# Mutating a nanobody against a HicA-related protein

The target was a HicA-related toxin-antitoxin protein from Hyphomicrobiales, possibly a single domain of it.

Target sequence: MPLPGEDAGAPVPMSSKRLEKMRTNPRNDWTIEDIVKVCRDLGMNCHRPSSGSHYTVSSGFLVGALTVPYKRPIKPVYIRQLVSLADAHVRASSGGAGE

Starting nanobody (the binder), numbered sequentially along its chain: DVQLVESGGGLVQAGGSLRVSCAASGRISSTYTIGWFRQAPGKEREFVAAITLDLGLTYYADSVKGRFTISRDSAKNTVYLQMNSLKPEDTAVYYCAADKGNYITKSSRDDTYFYWGQGTQVTVSS

Backbone model:
Amino acid sequence: MPLPGEDAGAPVPMSSKRLEKMRTNPRNDWTIEDIVKVCRDLGMNCHRPSSGSHYTVSSGFLVGALTVPYKRPIKPVYIRQLVSLADAHVRASSGGAGE
Amino acid sequence: DVQLVESGGGLVQAGGSLRVSCAASGRISSTYTIGWFRQAPGKEREFVAAITLDLGLTYYADSVKGRFTISRDSAKNTVYLQMNSLKPEDTAVYYCAADKGNYITKSSRDDTYFYWGQGTQVTVSS
């Protein structure tokens, strides 16, 4: 393995270890900063409106968006919705790009 | 499992209208997206339109914008594609498909959709 303890697969900007932890444990104490980091890892947009208590998560490859209240802890329903959005984003970007 | 059955195809004159239907049954969830695809002989299957079942978000291929309207009747678990101003190049087998997710992929690729109907033929004569 070129890097000790690391997956030696191709560097893929469309992966997130944090997302996988969210998938397996959506009831954990997740914060909006965790969501922001997932968006950065995967190339999704994460936007805070100038007013209001919600963040908007979206993808350039998808129609639609997820609106997430930023109150900690983020309720599991929003974590599961984020995972669903992220999975659709990764499929849309890699399936299309691979051709 | 989800089953999708298309109906309403047929022969129509250019400039005419036709409505095709997609009846969904089985373990369908309000978080699914229903899409219409079409395939003409000798061509690759192409995206036509999609709607999210929960939010009602819609998306159309450029070639059908302004002519086709996708809608749903949640009481009947049915999605409709109203096709107006039909052209001979709209001739194809029209397929209904379902994706697990409340989002619509903007690409024309069909590889994100898990469930497919058997298709209904639409023929537009000049």

All structures and binding outcomes here are predictions drawn from computed models of the interface, and none was measured.

Step 1. In terms of predicted binding, K106→L was a step backward from the starting design, which served as the initial running best. The mutation replaced a positive charge in the binder's CDR3 loop with a branched hydrocarbon. Neither version could be placed reliably on the target, so no contact could be blamed, and K106 stayed.

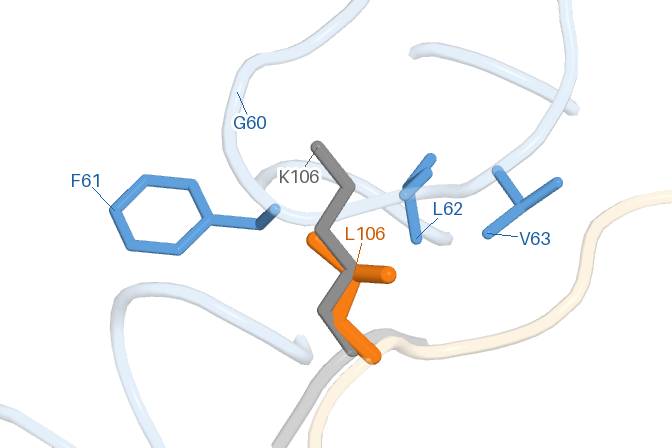
K106→L near target G60, F61, L62 and V63, with the old side chain in gray, the new one in orange and target residues in blue. Here and below, any dashes link polar atoms that lie close in one sampled model; the text follows the consensus of the predictions, so the two can differ.

Step 2. The interaction made by the I104→Y variant was computed to lose strength against the running best. A compact aliphatic side chain in CDR3 had become a larger, partly polar ring. The binder's placement remained uncertain, leaving the loss unexplained, and I104 was retained.

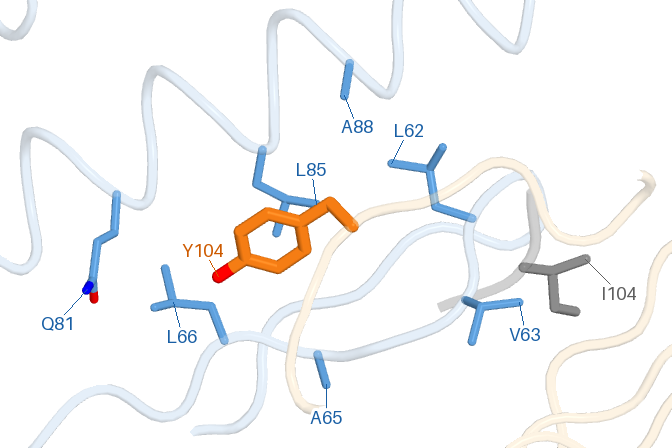
I104→Y near target L62, V63, A65 and L66, with the old binder superimposed on the new pose.

Step 3. With D111→N swapped in, the binder was predicted to bind much like the running best. Asparagine kept the shape of this CDR3 aspartate while removing its charge. No dependable binding mode emerged with either residue, and the mutation was not kept.

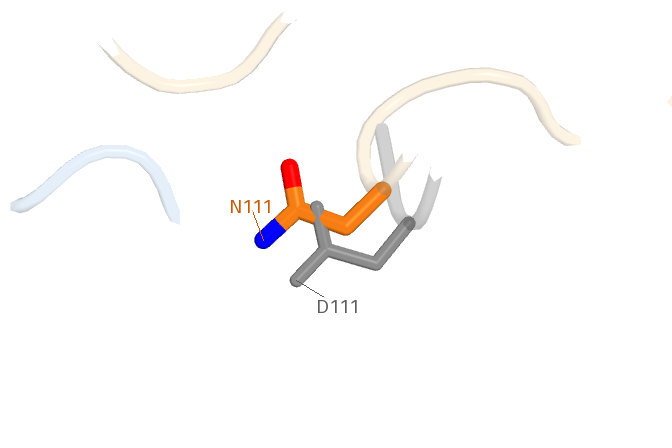
D111→N, with the old binder superimposed on the new pose and no target residue near enough to draw.

Step 4. If tested, G101→L + I104→V + R109→N would be expected to come out behind the running best. The set added bulk at a flexible glycine, trimmed the isoleucine and removed a positive charge, all within CDR3. With no trustworthy pose and no separate tests, the cost could not be assigned to any one of them, and all were dropped.

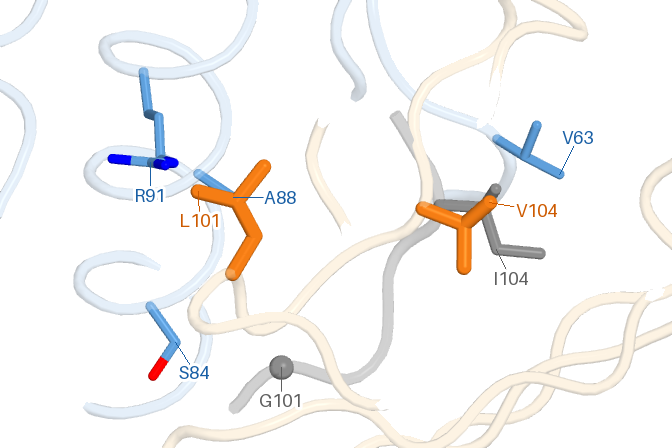
I104→V and G101→L, shown with target V63, S84, A88 and R91.

Step 5. In the presence of I104→L + K106→P, modelled binding to the target appeared diminished. Leucine moved the side chain's branch point, while proline stiffened the loop and removed a backbone NH. Either might have disturbed CDR3, but the models gave no settled interface against which to check, and the starting design stood.

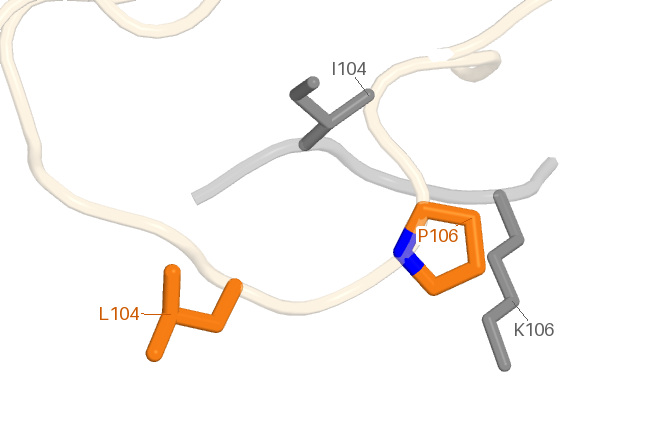
I104→L and K106→P, with the old binder superimposed on the new pose and no target residue within drawing range.

Step 6. What T112→A produced was essentially unaltered predicted binding. The alanine, late in CDR3, made no persistent contact with the target, and the uncertain starting pose offered no threonine contacts for comparison. The running best kept T112.

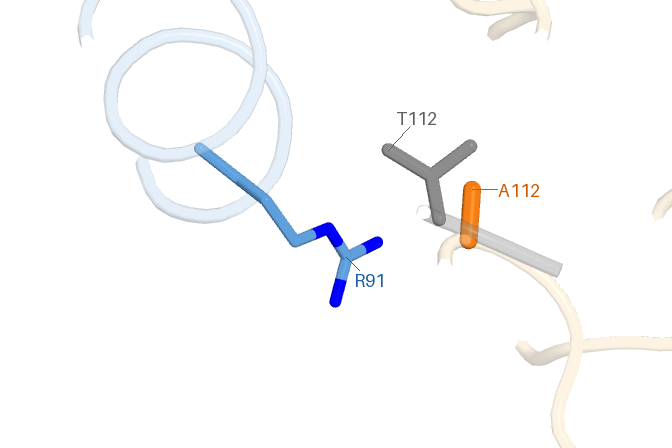
T112→A, shown with target R91.

Step 7. For computed binding, K100→N + D111→G was neither a clear gain nor a clear loss relative to the running best. The pair removed opposite charges from CDR3, leaving the net charge unchanged. The binder still found no well-defined place on the target, and the pair was set aside.

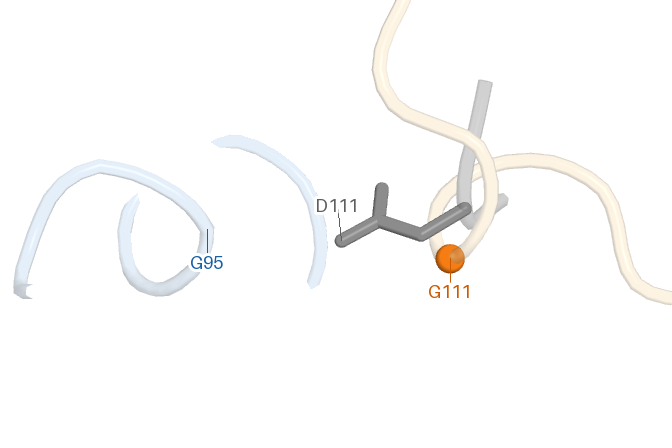
D111→G, shown with target G95.

Step 8. The interaction made by the Y103→W variant was predicted to gain greatly in strength over the running best. With tyrosine at this CDR3 position the pose had been uncertain, but tryptophan nestled against target L62, A65, L66, L85 and A88 and formed a hydrogen bond with target S84. These residues made a largely nonpolar patch, drawn from a loop, a strand and a helix. The broad indole ring probably covered it more fully than a phenol could, while also offering an NH for hydrogen bonding. This variant became the running best.

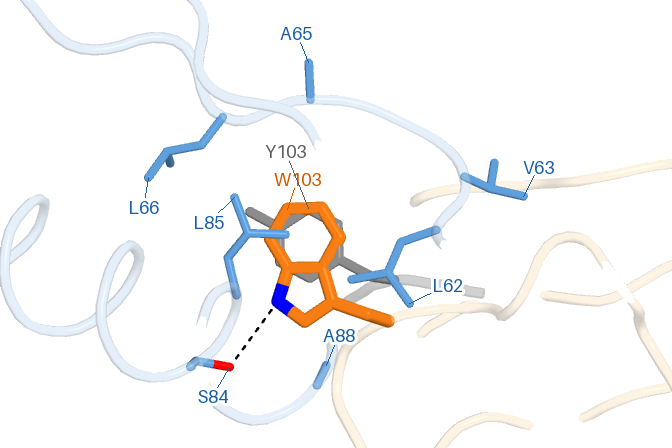
Y103→W among target L62, V63, A65, L66, S84, L85 and A88.

Step 9. Swapping in T58→H left the binder with about the same predicted affinity as the running best. In CDR2, both threonine and histidine only grazed target V63. The position seemed too peripheral for the larger ring to matter, and T58 remained.

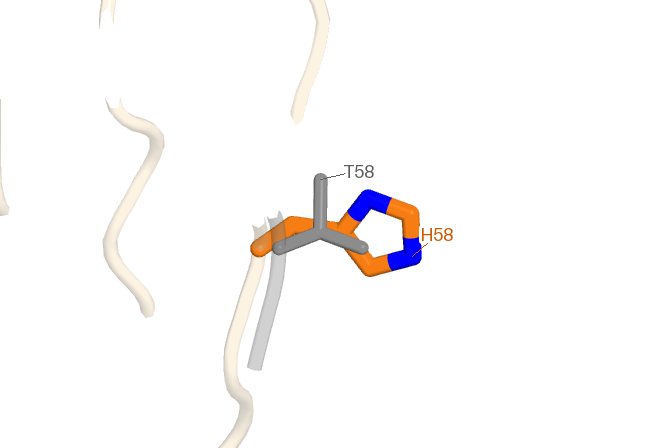
T58→H, with no target residue close enough to be drawn.

Step 10. Put to the test, W103→M would be expected to fall far behind the running best. Tryptophan had lain against target L62, A65, L66, L85 and A88 and bonded to S84, whereas methionine left the binder without a reliable pose. Hydrophobicity alone was evidently insufficient. A thin, flexible chain presumably could not replace a wide, rigid ring with a hydrogen-bond donor, and W103 was kept.

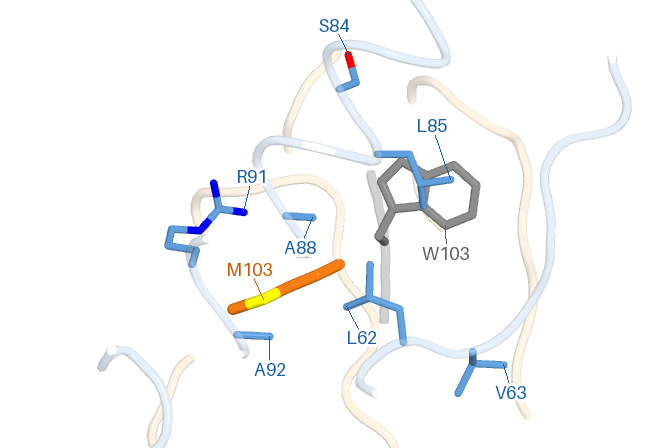
W103→M, shown with target L62, V63, S84, L85 and A88.

Step 11. With W103→Y + K106→T present, predicted binding appeared sharply diminished. In the running best, W103 had covered the nonpolar patch, while K106 had rested against target F61, L62 and V63 and made a main-chain hydrogen bond with the backbone of F61. The variant had no dependable pose. Given step 8, the return to tyrosine could have sufficed to cause this, so the effect of threonine remained unknown. Both mutations were discarded.

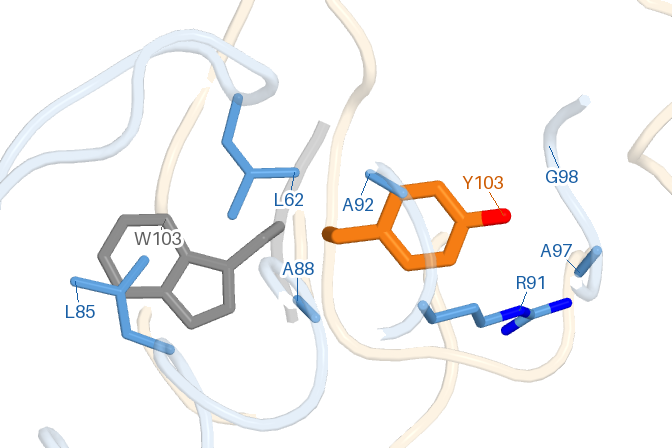
W103→Y, shown with target L62, L85, A88, R91 and A92.

Step 12. L55→E + N102→Y + I104→T produced much weaker computed binding. Binder L55 in CDR2 had only brushed target Q81, and binder N102 had only brushed target S84. I104 had been more involved, lying against target V63 and sharing a backbone-to-backbone hydrogen bond with it. After the mutations the pose became uncertain even though W103 remained. A smaller, polar threonine may have suited V63 poorly, but the new charge or the new ring could also have been responsible. None was carried forward.

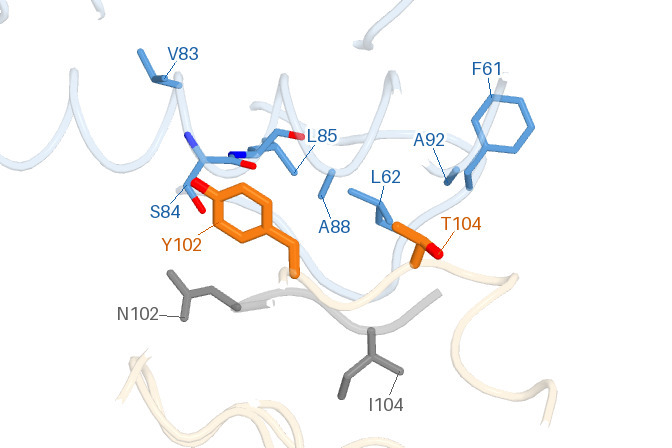
N102→Y and I104→T near target F61, L62, S84, L85 and A88, with the variant superimposed on the earlier design's pose.

Step 13. In terms of modelled binding, L55→E + K100→N + W103→L was a large step backward from the running best. L55 had made only glancing contact with target Q81, and K100 had had no lasting partner, but W103 had been central to the interface. The variant could not be placed with confidence. Loss of the indole was the likeliest cause, in line with the methionine and tyrosine results, although L55→E had also been present in the decline at step 12. The running best was unchanged.

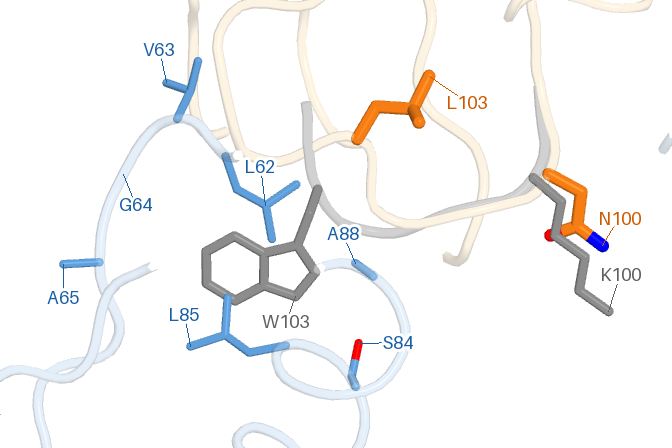
W103→L and K100→N near target L62, A65, S84, L85 and A88, with the variant superimposed on the earlier design's pose.

Step 14. The interaction made by the L57→Y + T105→R + S107→D variant gained predicted strength over the running best. In CDR2, L57 had scarcely reached target V63, whereas Y57 lay against target G64 and A65 and hydrogen-bonded to the backbone of A65. Such small residues leave the main chain accessible, which plausibly suited a flat ring with a hydroxyl. In CDR3, T105 had skimmed target F61, L62, V63 and A92, while the longer R105 settled against A92 on the helix. Position 107 had no steady contact before or after, and binder R109 gained a contact with target G96. The credit could not be divided among the mutations, and all three entered the running best.

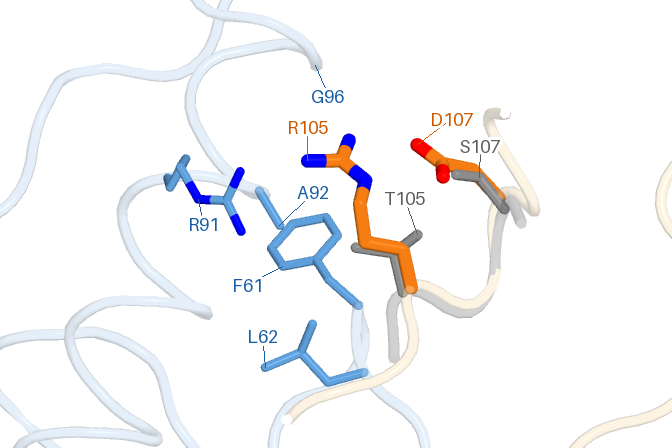
T105→R and S107→D, shown with target F61, L62, R91, A92 and G96.

Step 15. Once T58→M + N102→Q + R105→K was swapped in, the binder ended up weaker in the predictions. M58 grazed target V63 just as threonine had, and Q102 preserved the hydrogen bond that N102 by then made with target S84. K105, however, gave up arginine's packing against target A92 and only brushed F61 and L62, while binder R109 lost its contact with target G96. This suggested that arginine's reach and shape mattered beyond its positive charge, though the lysine was not tested alone. The set was dropped.

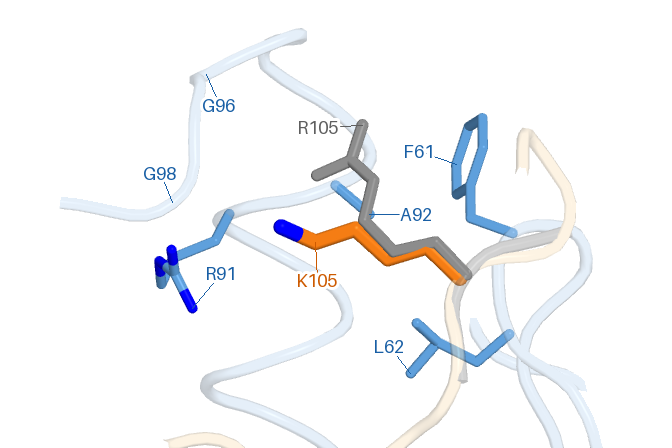
R105→K, shown with target F61, L62, R91, A92 and G96.

Step 16. If tested, L55→F should come out behind the running best, according to the models. Phenylalanine pressed against target Q81, which leucine had hardly reached, but binder R109 again lost its contact with target G96. Added packing against a polar helix residue apparently did not make up for changes elsewhere in this background. L55 was retained.

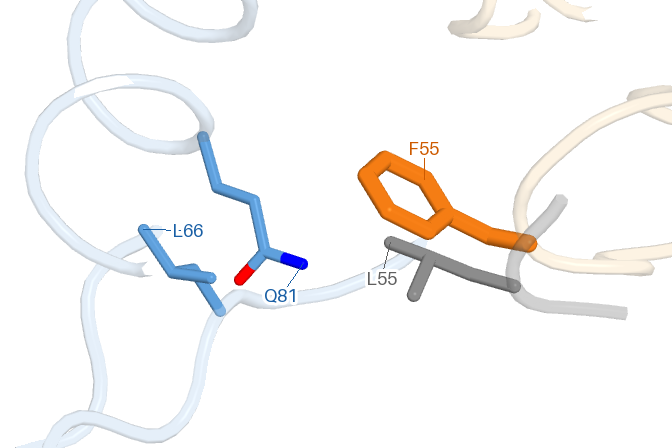
L55→F beside target L66 and Q81.

Step 17. In the presence of D99→F, predicted binding appeared enhanced. Neither residue at this early CDR3 position touched the target consistently. Binder K106 gained packing against target G60, but Y57 lost its hydrogen bond to the backbone of target A65, and W103 lost both its contact with target G64 and its hydrogen bond to S84. The contacts did not account for the gain. Replacing a charge with an aromatic ring may have acted indirectly, through the shape of the loop. The variant became the running best.

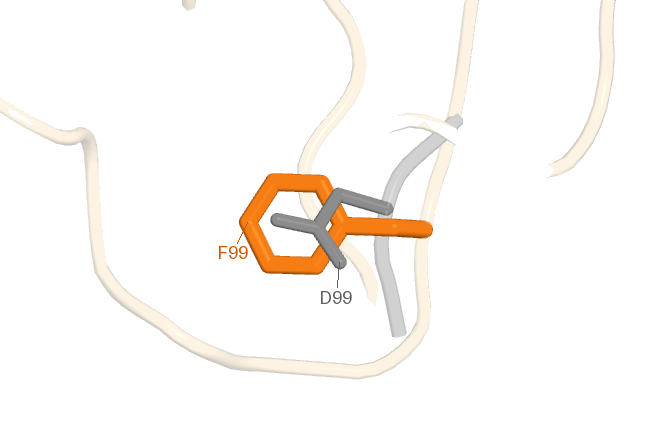
D99→F, with the old binder superimposed on the new pose and no target residue near enough to draw.

Step 18. What L55→F produced, now alongside F99, was practically unaltered computed binding. In this background leucine lightly touched target A65 and T67, and phenylalanine had no steady contact at all, so little seemed to be at stake. The contrast with step 16 showed that the same mutation could fare differently after a change in another loop. It was not adopted.

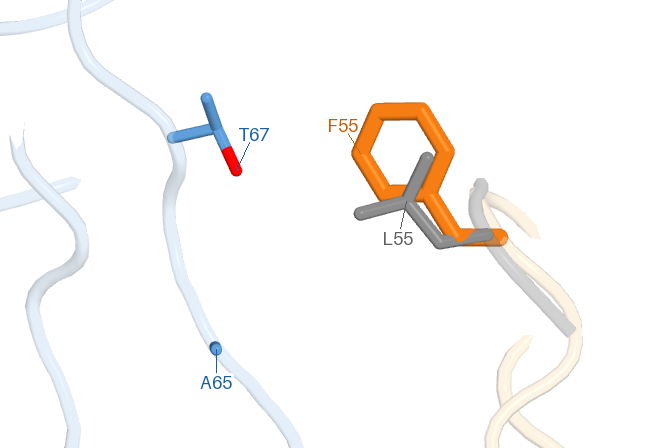
L55→F, shown with target A65 and T67.

Step 19. In terms of predicted binding, T52→S + L55→F was an improvement over the running best. Neither threonine nor serine at CDR2 position 52 held a contact with the target, and position 55 merely traded a light touch on target A65 and T67 for one on Q81. The pose shifted, however. Binder Y57 recovered its hydrogen bond to the backbone of target A65, and W103 gained packing against target G64 and A65, while K106 gave up its packing and hydrogen bond with target G60. Since L55→F alone had been neutral on the same running best, the gain pointed to T52→S, either by itself or in concert with F55. Removing a methyl group may have allowed CDR2 to settle differently. Both mutations were kept.

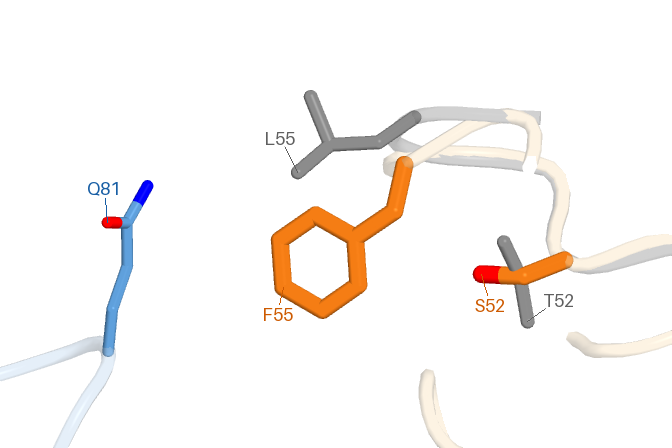
T52→S and L55→F, shown with target Q81 and with the old binder superimposed on the new pose.

The design from step 19 was the best overall, carrying T52→S + L55→F + L57→Y + D99→F + Y103→W + T105→R + S107→D. It had a confidently modelled interface and was predicted to bind far better than the starting nanobody.

Final sequence: DVQLVESGGGLVQAGGSLRVSCAASGRISSTYTIGWFRQAPGKEREFVAAISLDFGYTYYADSVKGRFTISRDSAKNTVYLQMNSLKPEDTAVYYCAAFKGNWIRKDSRDDTYFYWGQGTQVTVSS

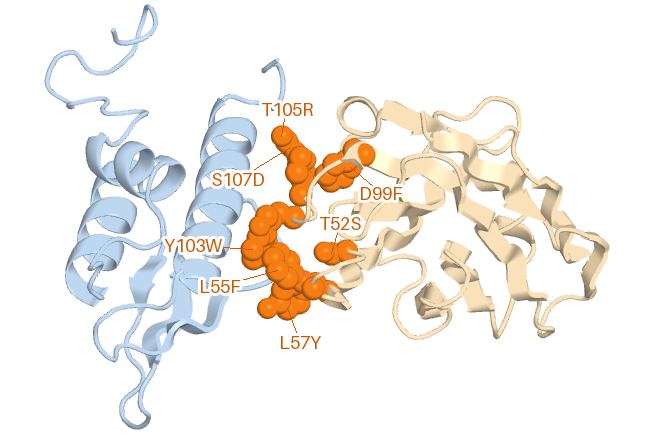
The whole final complex, with the target in pale blue, the binder in pale orange and the side chains that differ from the start as orange spheres.

Above all, the predictions favored tryptophan at binder position 103. In the final model it covered target L62, G64, A65, L66, L85 and A88 and hydrogen-bonded to S84. This patch appeared to want a broad aromatic surface with a hydrogen-bond donor, and no design with tyrosine, methionine or leucine there matched it.

Next to that anchor, the models favored pairing CDR3 with the target's F61 to V63 loop, backbone to backbone. Binder I104 bonded to and lay against target V63, while K106 bonded to target F61 and lay along F61, L62 and V63. Both positions appeared to need a free backbone NH or carbonyl and a side chain with enough hydrocarbon to cover these nonpolar residues, although their replacements were tried only without a reliable pose or alongside other mutations. Around them, the favored residues were arginine at 105 against target A92, tyrosine at 57 against target G64 with a hydrogen bond to the A65 backbone, and the original Y59 against target V63. The evidence for R105 and Y57 came from combined mutations.

The predictions argued most strongly against shrinking W103, and more tentatively against lysine at 105, glutamate at 55, or replacing I104 and K106. Position 58 offered little, and extra packing on target Q81 was no guarantee of benefit. F99, and S52 together with F55, were favored despite little or no direct contact, so residues that may shape the binding loops deserved attention too, each judged in the background where it would be used.